Designing a Minibinder for an Acyl Carrier Protein

The target is the oxytetracycline polyketide synthase acyl carrier protein from Actinomycetes.

Target sequence: MTTRELLSLDDLRRILREAAGDDDTVDIDGDILDTPFVELGFDSLAILETVSRVSREFSVALPDEVVERCDTPRAFLEDVNRTLTGV

Starting binder sequence: SLLDDDSPEGARARIIRRFKRGYQARVDRFEAAMKQNEREYLRELEENPGTMTEEEREELRRKFLARRELIKRLHKSDLALLILKYARELARQ

Computed backbone of the complex, before any changes:
Amino acid sequence: MTTRELLSLDDLRRILREAAGDDDTVDIDGDILDTPFVELGFDSLAILETVSRVSREFSVALPDEVVERCDTPRAFLEDVNRTLTGV
Amino acid sequence: SLLDDDSPEGARARIIRRFKRGYQARVDRFEAAMKQNEREYLRELEENPGTMTEEEREELRRKFLARRELIKRLHKSDLALLILKYARELARQ
Repeated sequence: MTTRELLSLDDLRRILREAAGDDDTVDIDGDILDTPFVELGFDSLAILETVSRVSREFSVALPDEVVERCDTPRAFLEDVNRTLTGV
Repeated sequence: SLLDDDSPEGARARIIRRFKRGYQARVDRFEAAMKQNEREYLRELEENPGTMTEEEREELRRKFLARRELIKRLHKSDLALLILKYARELARQ
């Protein structure tokens, strides 16, 4: 029922950068799809903030449990886009 | 300066600086998350004063407390992992 676009990797990369703030220890340039968030330098609270930002920008209710079940950008994109499309 | 030189001491100094910045970022993120959770809880109470049943109010409170405990648990784990990561980097210098 929504007209909003799906969450893209470029969208996720931008939002992850915003959630990291001034933390320059993160490394998300390049091919990150299958690299665990922790190996990219993201802590769990940064991912919780990312969930919150995606929820607001895409007007979707995402449960906090996304943080604990999505270890990689690919898993995160698939989980969120499943919610956005209702499948 | 020590941060600019290629010596083992310079390499360690750069690792320690990155650790301190990462540590501070996590503390700031923890404090912001705690404040945001409380603000959202209070906003829900204020926006629905006459339309919320007692059970709905209790559930909102339980959700707030549960997320507060989640934030604390994630922060503790995040700090432990950060410390381990940088301890390993220092050992390799």

Every structure and binding outcome described here is a computational prediction, not a measurement.

Should the binder carry L70H/D78Y, its predicted affinity will fall far below that of the starting design, which serves as the baseline. On the binder's second helix, L70 rests against target D64, while D78 hydrogen bonds to target S44 and the backbone of S44 and L45. The variant cannot be placed reliably on the target, and neither edit can be blamed alone.

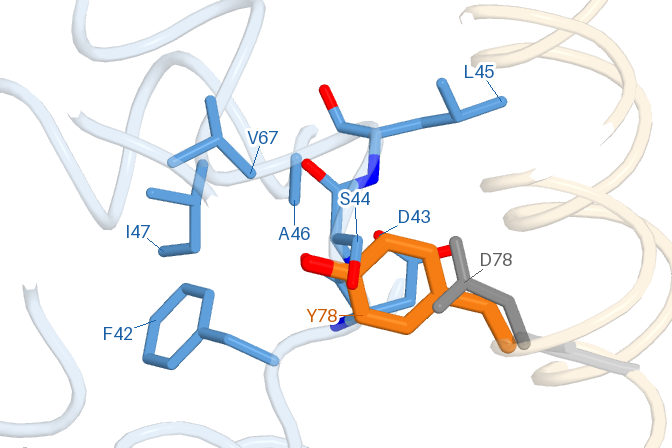
D78Y overlaid on the earlier pose, with the old side chain gray, the new one orange and target residues, including D43, S44 and L45, blue. Here and below, any dashes link polar atoms that lie close in one sampled model; some don't hold up in repeat predictions, and the text doesn't count them.

It seems from the prediction that the R21T variant binds about as strongly as the baseline. R21, on the binder's first helix, forms a salt bridge with D24 in a target loop. The shorter threonine finds no lasting partner, and binder H75 leaves target L45, so both contacts appear dispensable. The baseline is unchanged.

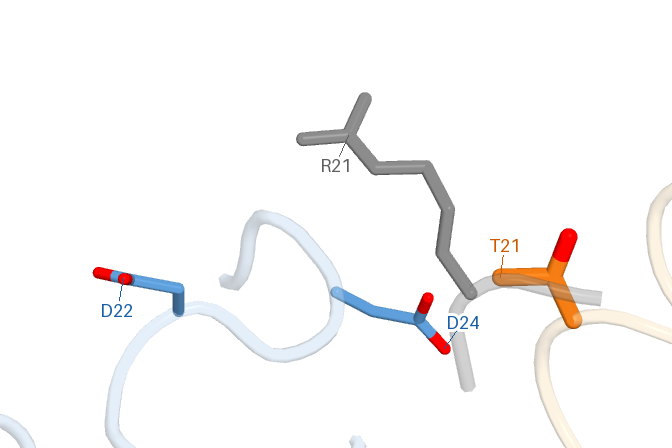
R21T beside target D22 and D24.

Once R29Y is made, the modelled interaction is severely undermined. R29, on the binder's first helix, pairs with target D23 and D43, hydrogen bonds to the backbone of A19 and A20, and lies against L45 and A46. With tyrosine, no dependable pose emerges, probably because a neutral ring cannot replace arginine's charge and multiple hydrogen bond donors.

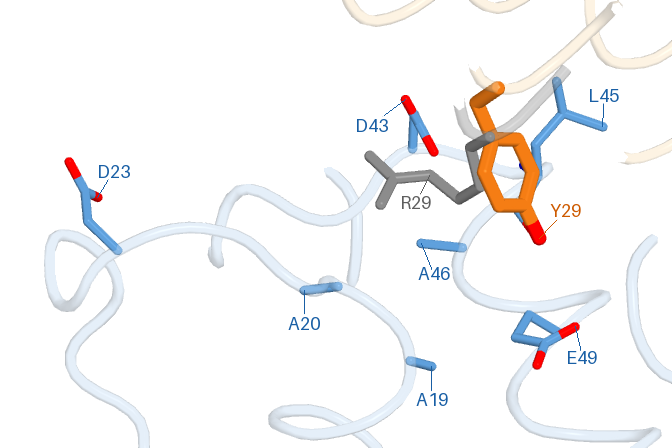
R29Y among target A19, A20, D23, D43 and L45.

Should the binder carry D78L, its computed affinity will fall sharply. Leucine removes a negative charge close to target D43 and touches both D43 and L45, but it cannot make aspartate's hydrogen bonds. Binder R26, F30 and H75 also lose packing. The hydrogen bonds apparently matter more than relief from charge repulsion.

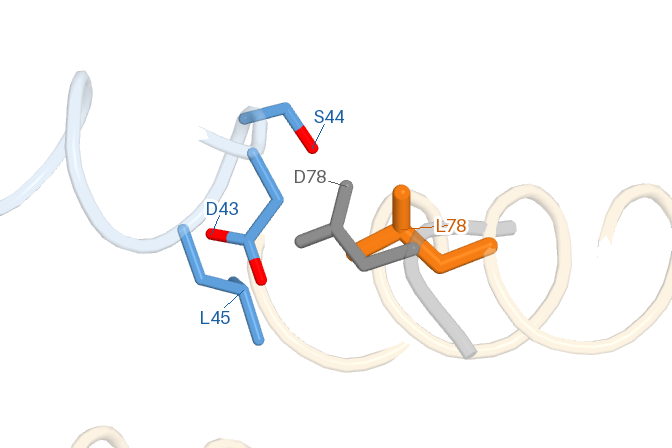
D78L with target D43, S44 and L45.

The L74R variant seems, in the model, to bind far less strongly than the baseline. L74, on the binder's second helix, covers target S44 and L45. Arginine holds on to neither, and the binder docks differently, suggesting that this patch needs a nonpolar partner.

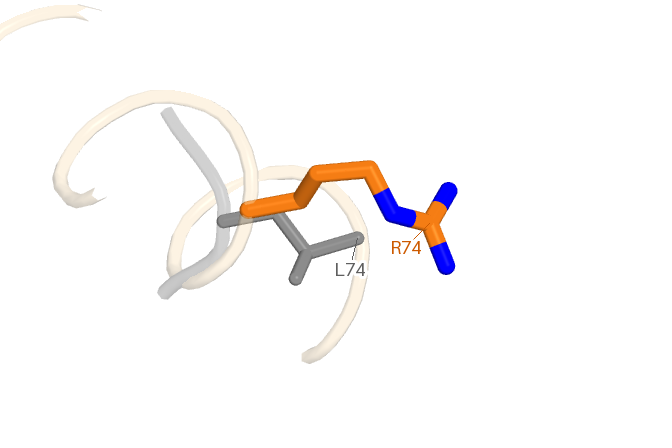
L74R, with the old binder overlaid on the new pose.

Once R73Q is made, the predicted interaction is greatly weakened. R73, on the binder's second helix, forms a salt bridge with target E68. Neutral glutamine makes no stable contact, the pose shifts, and binder H75 parts from target L45. The charge pair may help hold this helix in position.

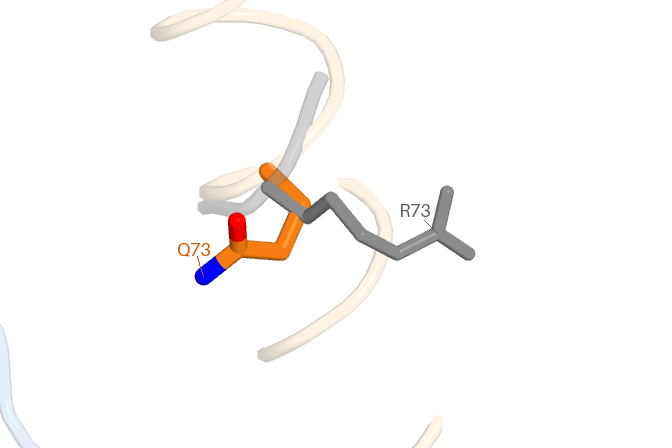
R73Q, with the old binder superimposed on the new pose.

Should the binder carry L81H, its affinity is expected to hold steady. L81, farther along the binder's second helix, has no persistent target contact, whereas histidine's ring reaches target V38. That added contact brings no evident benefit, and the edit is not kept.

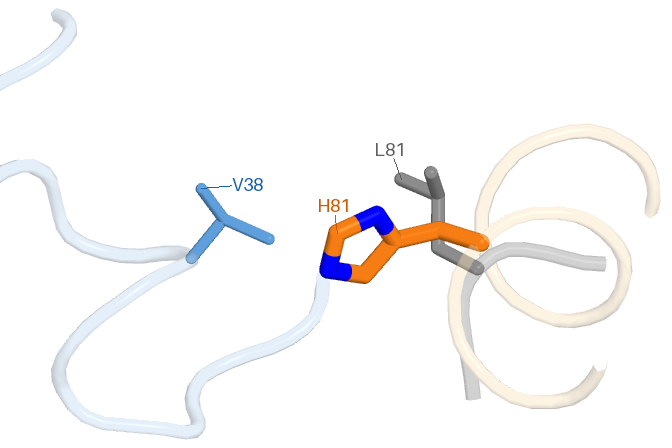
L81H next to target V38.

It seems that the L74K variant, as modelled, binds much less strongly than the baseline. Like arginine, lysine gives up leucine's packing against target S44 and L45, and the binder adopts another pose. Although this face of the target is acidic, positive charge appears poorly suited to the spot over its L45.

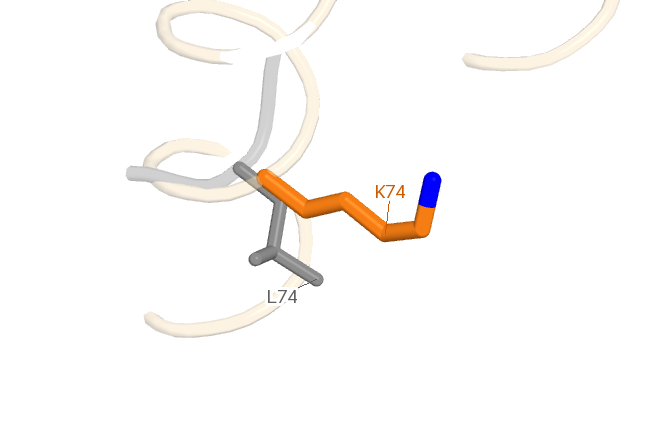
L74K, with the old binder placed on the new pose.

Once L70Q/R73A is made, the computed interaction is badly undermined. The edits replace the leucine lying against target D64 and the arginine paired with target E68, and no trustworthy pose results. Losing the salt bridge could be enough, judging from R73Q, but L70Q may also contribute.

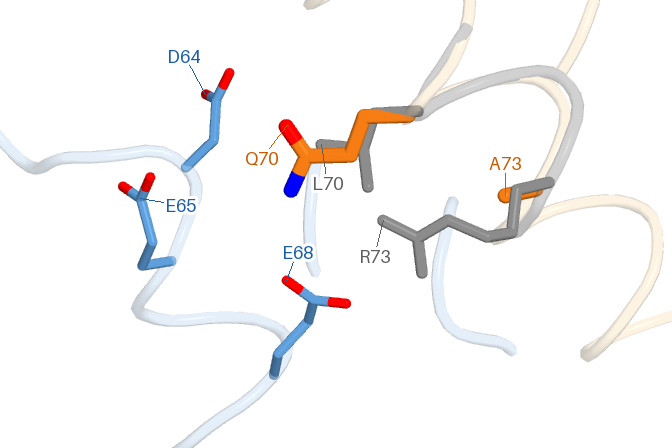
L70Q/R73A overlaid on the earlier pose, near target D64, E65 and E68.

Should the binder carry L81A, its predicted affinity will stay about level. Neither leucine nor the much smaller alanine engages the target consistently, so trimming this side chain presumably removes little of value. The baseline stays as it is.

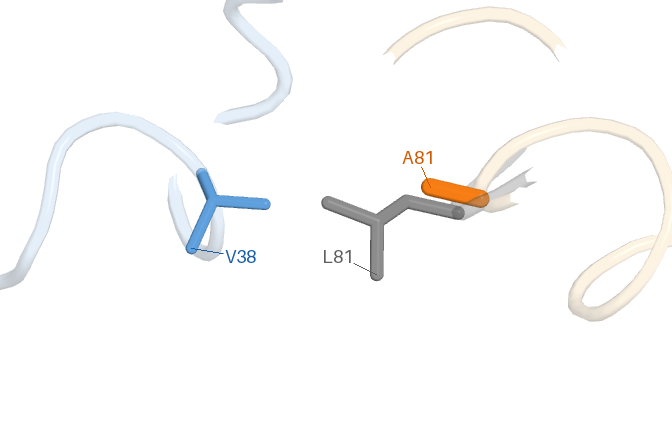
L81A near target V38.

The prediction suggests that the L70R variant binds far less strongly than the baseline. Arginine retains leucine's packing against target D64 and adds salt bridges to target E65 and E68. These contacts look favorable and do not explain the drop, a reminder that extra charge pairs need not improve a design.

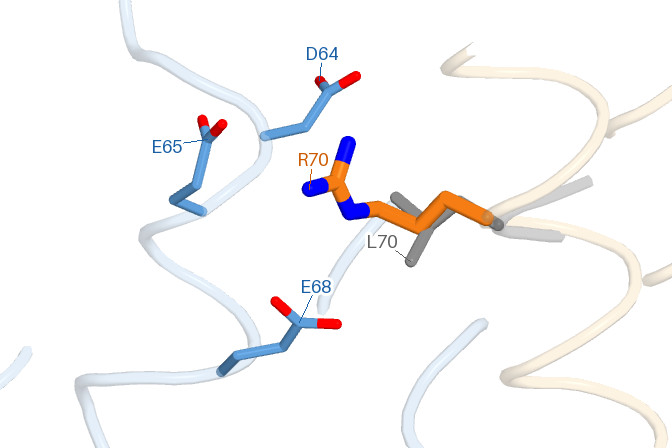
L70R with target D64, E65 and E68.

Once A11R/L81Y is made, the modelled interaction is strengthened, and this design becomes the baseline. Position 11, on the binder's first helix, has no lasting target contact before or after. Y81 lays its ring against the nonpolar target V38, which leucine did not engage. Binder L74 also gains contact with target V67, while binder R26 loses its salt bridge to target D43 and binder H75 leaves target L45. The broad aromatic ring is a plausible source of the gain, but histidine reached V38 without benefit, and the two edits are not tested separately.

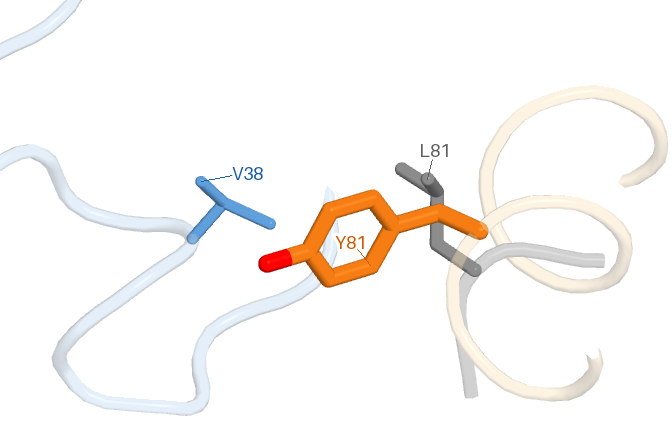
L81Y beside target V38.

Should the new baseline carry A25H/D78H, its computed affinity will fall steeply. A25, on the binder's first helix, only grazes target D23, and H25 makes no regular contact. H78 still touches target D43 but lacks the hydrogen bonds to S44 and L45. Binder R26 regains its salt bridge, yet binder R21 and R29 lose theirs to target D24 and D23, and binder F30 leaves target L45. The missing hydrogen bonds echo D78L, although either edit could contribute.

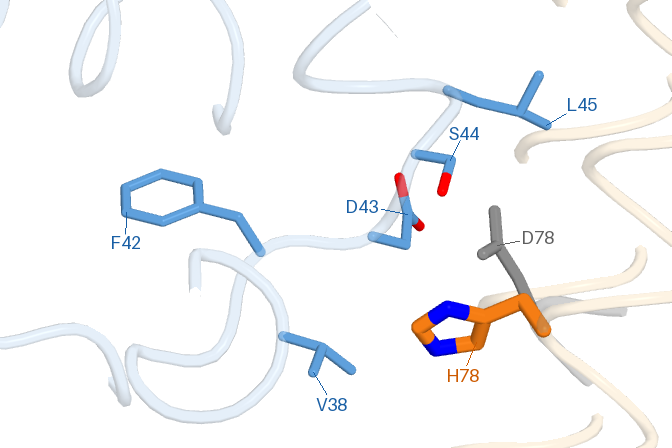
D78H among target V38, F42, D43, S44 and L45.

It seems from the model that the A25I variant binds more strongly than the baseline. Isoleucine packs against target D23, which alanine scarcely reached. Binder R21 gains a hydrogen bond to the backbone of target D22, and binder R26 recovers its salt bridge to target D43, while binder R29 and L74 lose their links to target D23 and V67, respectively. The branched side chain may seat the helix more snugly against this loop. A25I joins A11R/L81Y in the baseline.

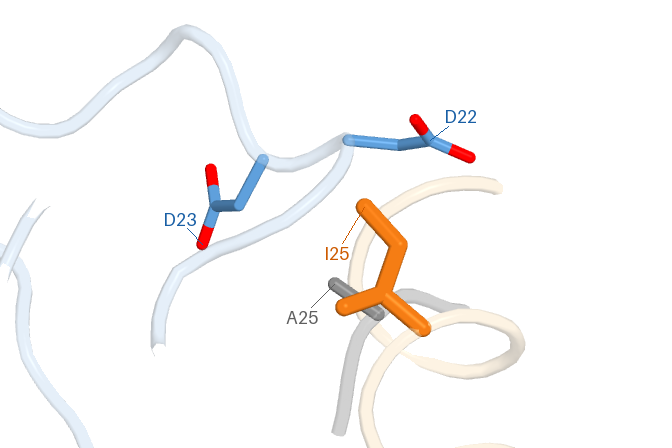
A25I with target D22 and D23.

Once L70F/D78N is made, the predicted interaction is preserved much as in the baseline. Phenylalanine extends leucine's packing from target D64 to E68. Asparagine sheds the negative charge, hydrogen bonds to target D43 and keeps the bonds to S44, though not to the L45 backbone. Binder R29 trades contacts with target A20 and L45 for D23 and G41, and binder R21 releases target D22. Gains and losses may cancel, and neither edit is carried forward.

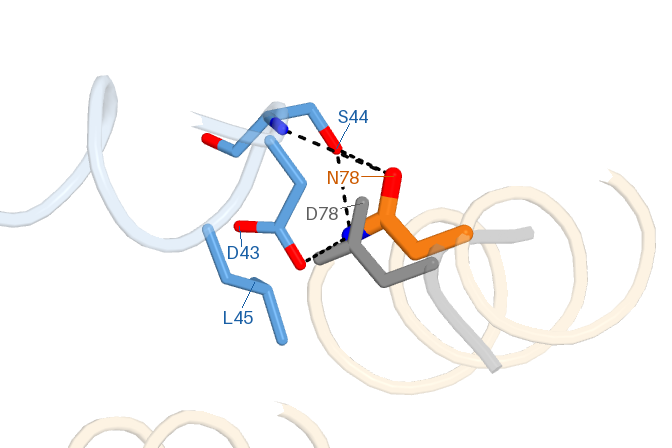
D78N beside target D43, S44 and L45.

Should the binder carry A32E/L70F, its modelled affinity will hold steady. Position 32, on the binder's first helix, has no stable target partner as alanine or glutamate. F70 touches target L48 and E68 as well as leucine's partner D64. The larger ring appears tolerated without clear advantage, and the baseline stands.

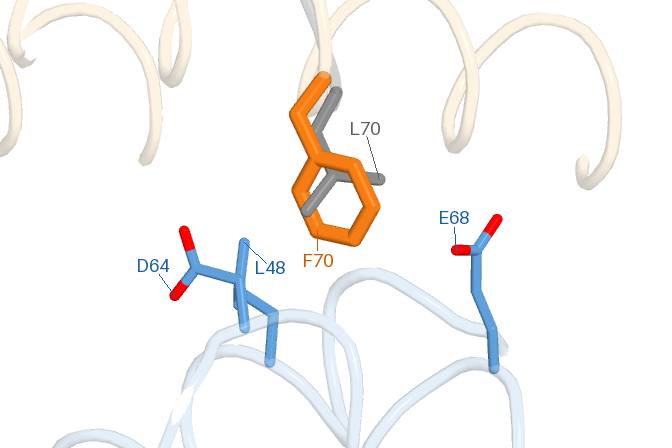
L70F with target L48, D64 and E68.

The R26H/D78N variant seems, by prediction, to bind less strongly than the baseline. On the binder's first helix, H26 offers target D43 a hydrogen bond in place of arginine's packing and salt bridge. N78 keeps the bonds to target S44 but loses the one to the L45 backbone. Binder F30 and I71 slip off target L45, although binder L70 and L74 gain contact with target E68 and V67. Since D78N was tolerated alongside L70F, R26H is the likelier cause, but it is not tested alone.

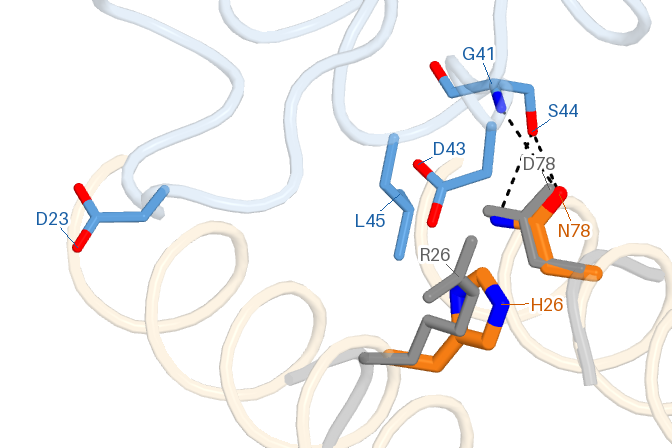
R26H/D78N among target D23, G41, D43, S44 and L45.

The best design overall is A11R/A25I/L81Y, which has a confidently modelled interface and is predicted to bind more strongly than the starting binder.

Final binder sequence: SLLDDDSPEGRRARIIRRFKRGYQIRVDRFEAAMKQNEREYLRELEENPGTMTEEEREELRRKFLARRELIKRLHKSDLAYLILKYARELARQ

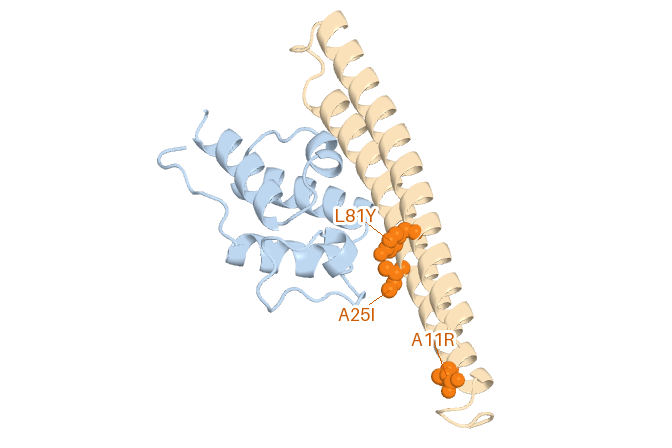
The final complex, with the target pale blue, the binder pale orange and the A11R/A25I/L81Y side chains as orange spheres.

The predictions favor a binder that surrounds target L45 with nonpolar side chains and meets the nearby acids with well-placed arginines. Binder F30, I71 and L74 form the nonpolar center. Around it, binder R26 and R29 pair with target D43, R67 with target D64, and R73 with target E68. Binder position 78 suits a small hydrogen-bonding side chain facing target S44: aspartate, or possibly asparagine. At the edges, the predictions favor binder I25 against target D23 and binder Y81 against target V38, the latter tested only together with A11R.

The predictions argue against positive charge at binder position 74, arginine at 70, bulky or nonpolar side chains at 78, and removal of R29, R73 or probably R26. Binder position 21 appears more forgiving, and position 70 accommodates leucine or phenylalanine against target D64.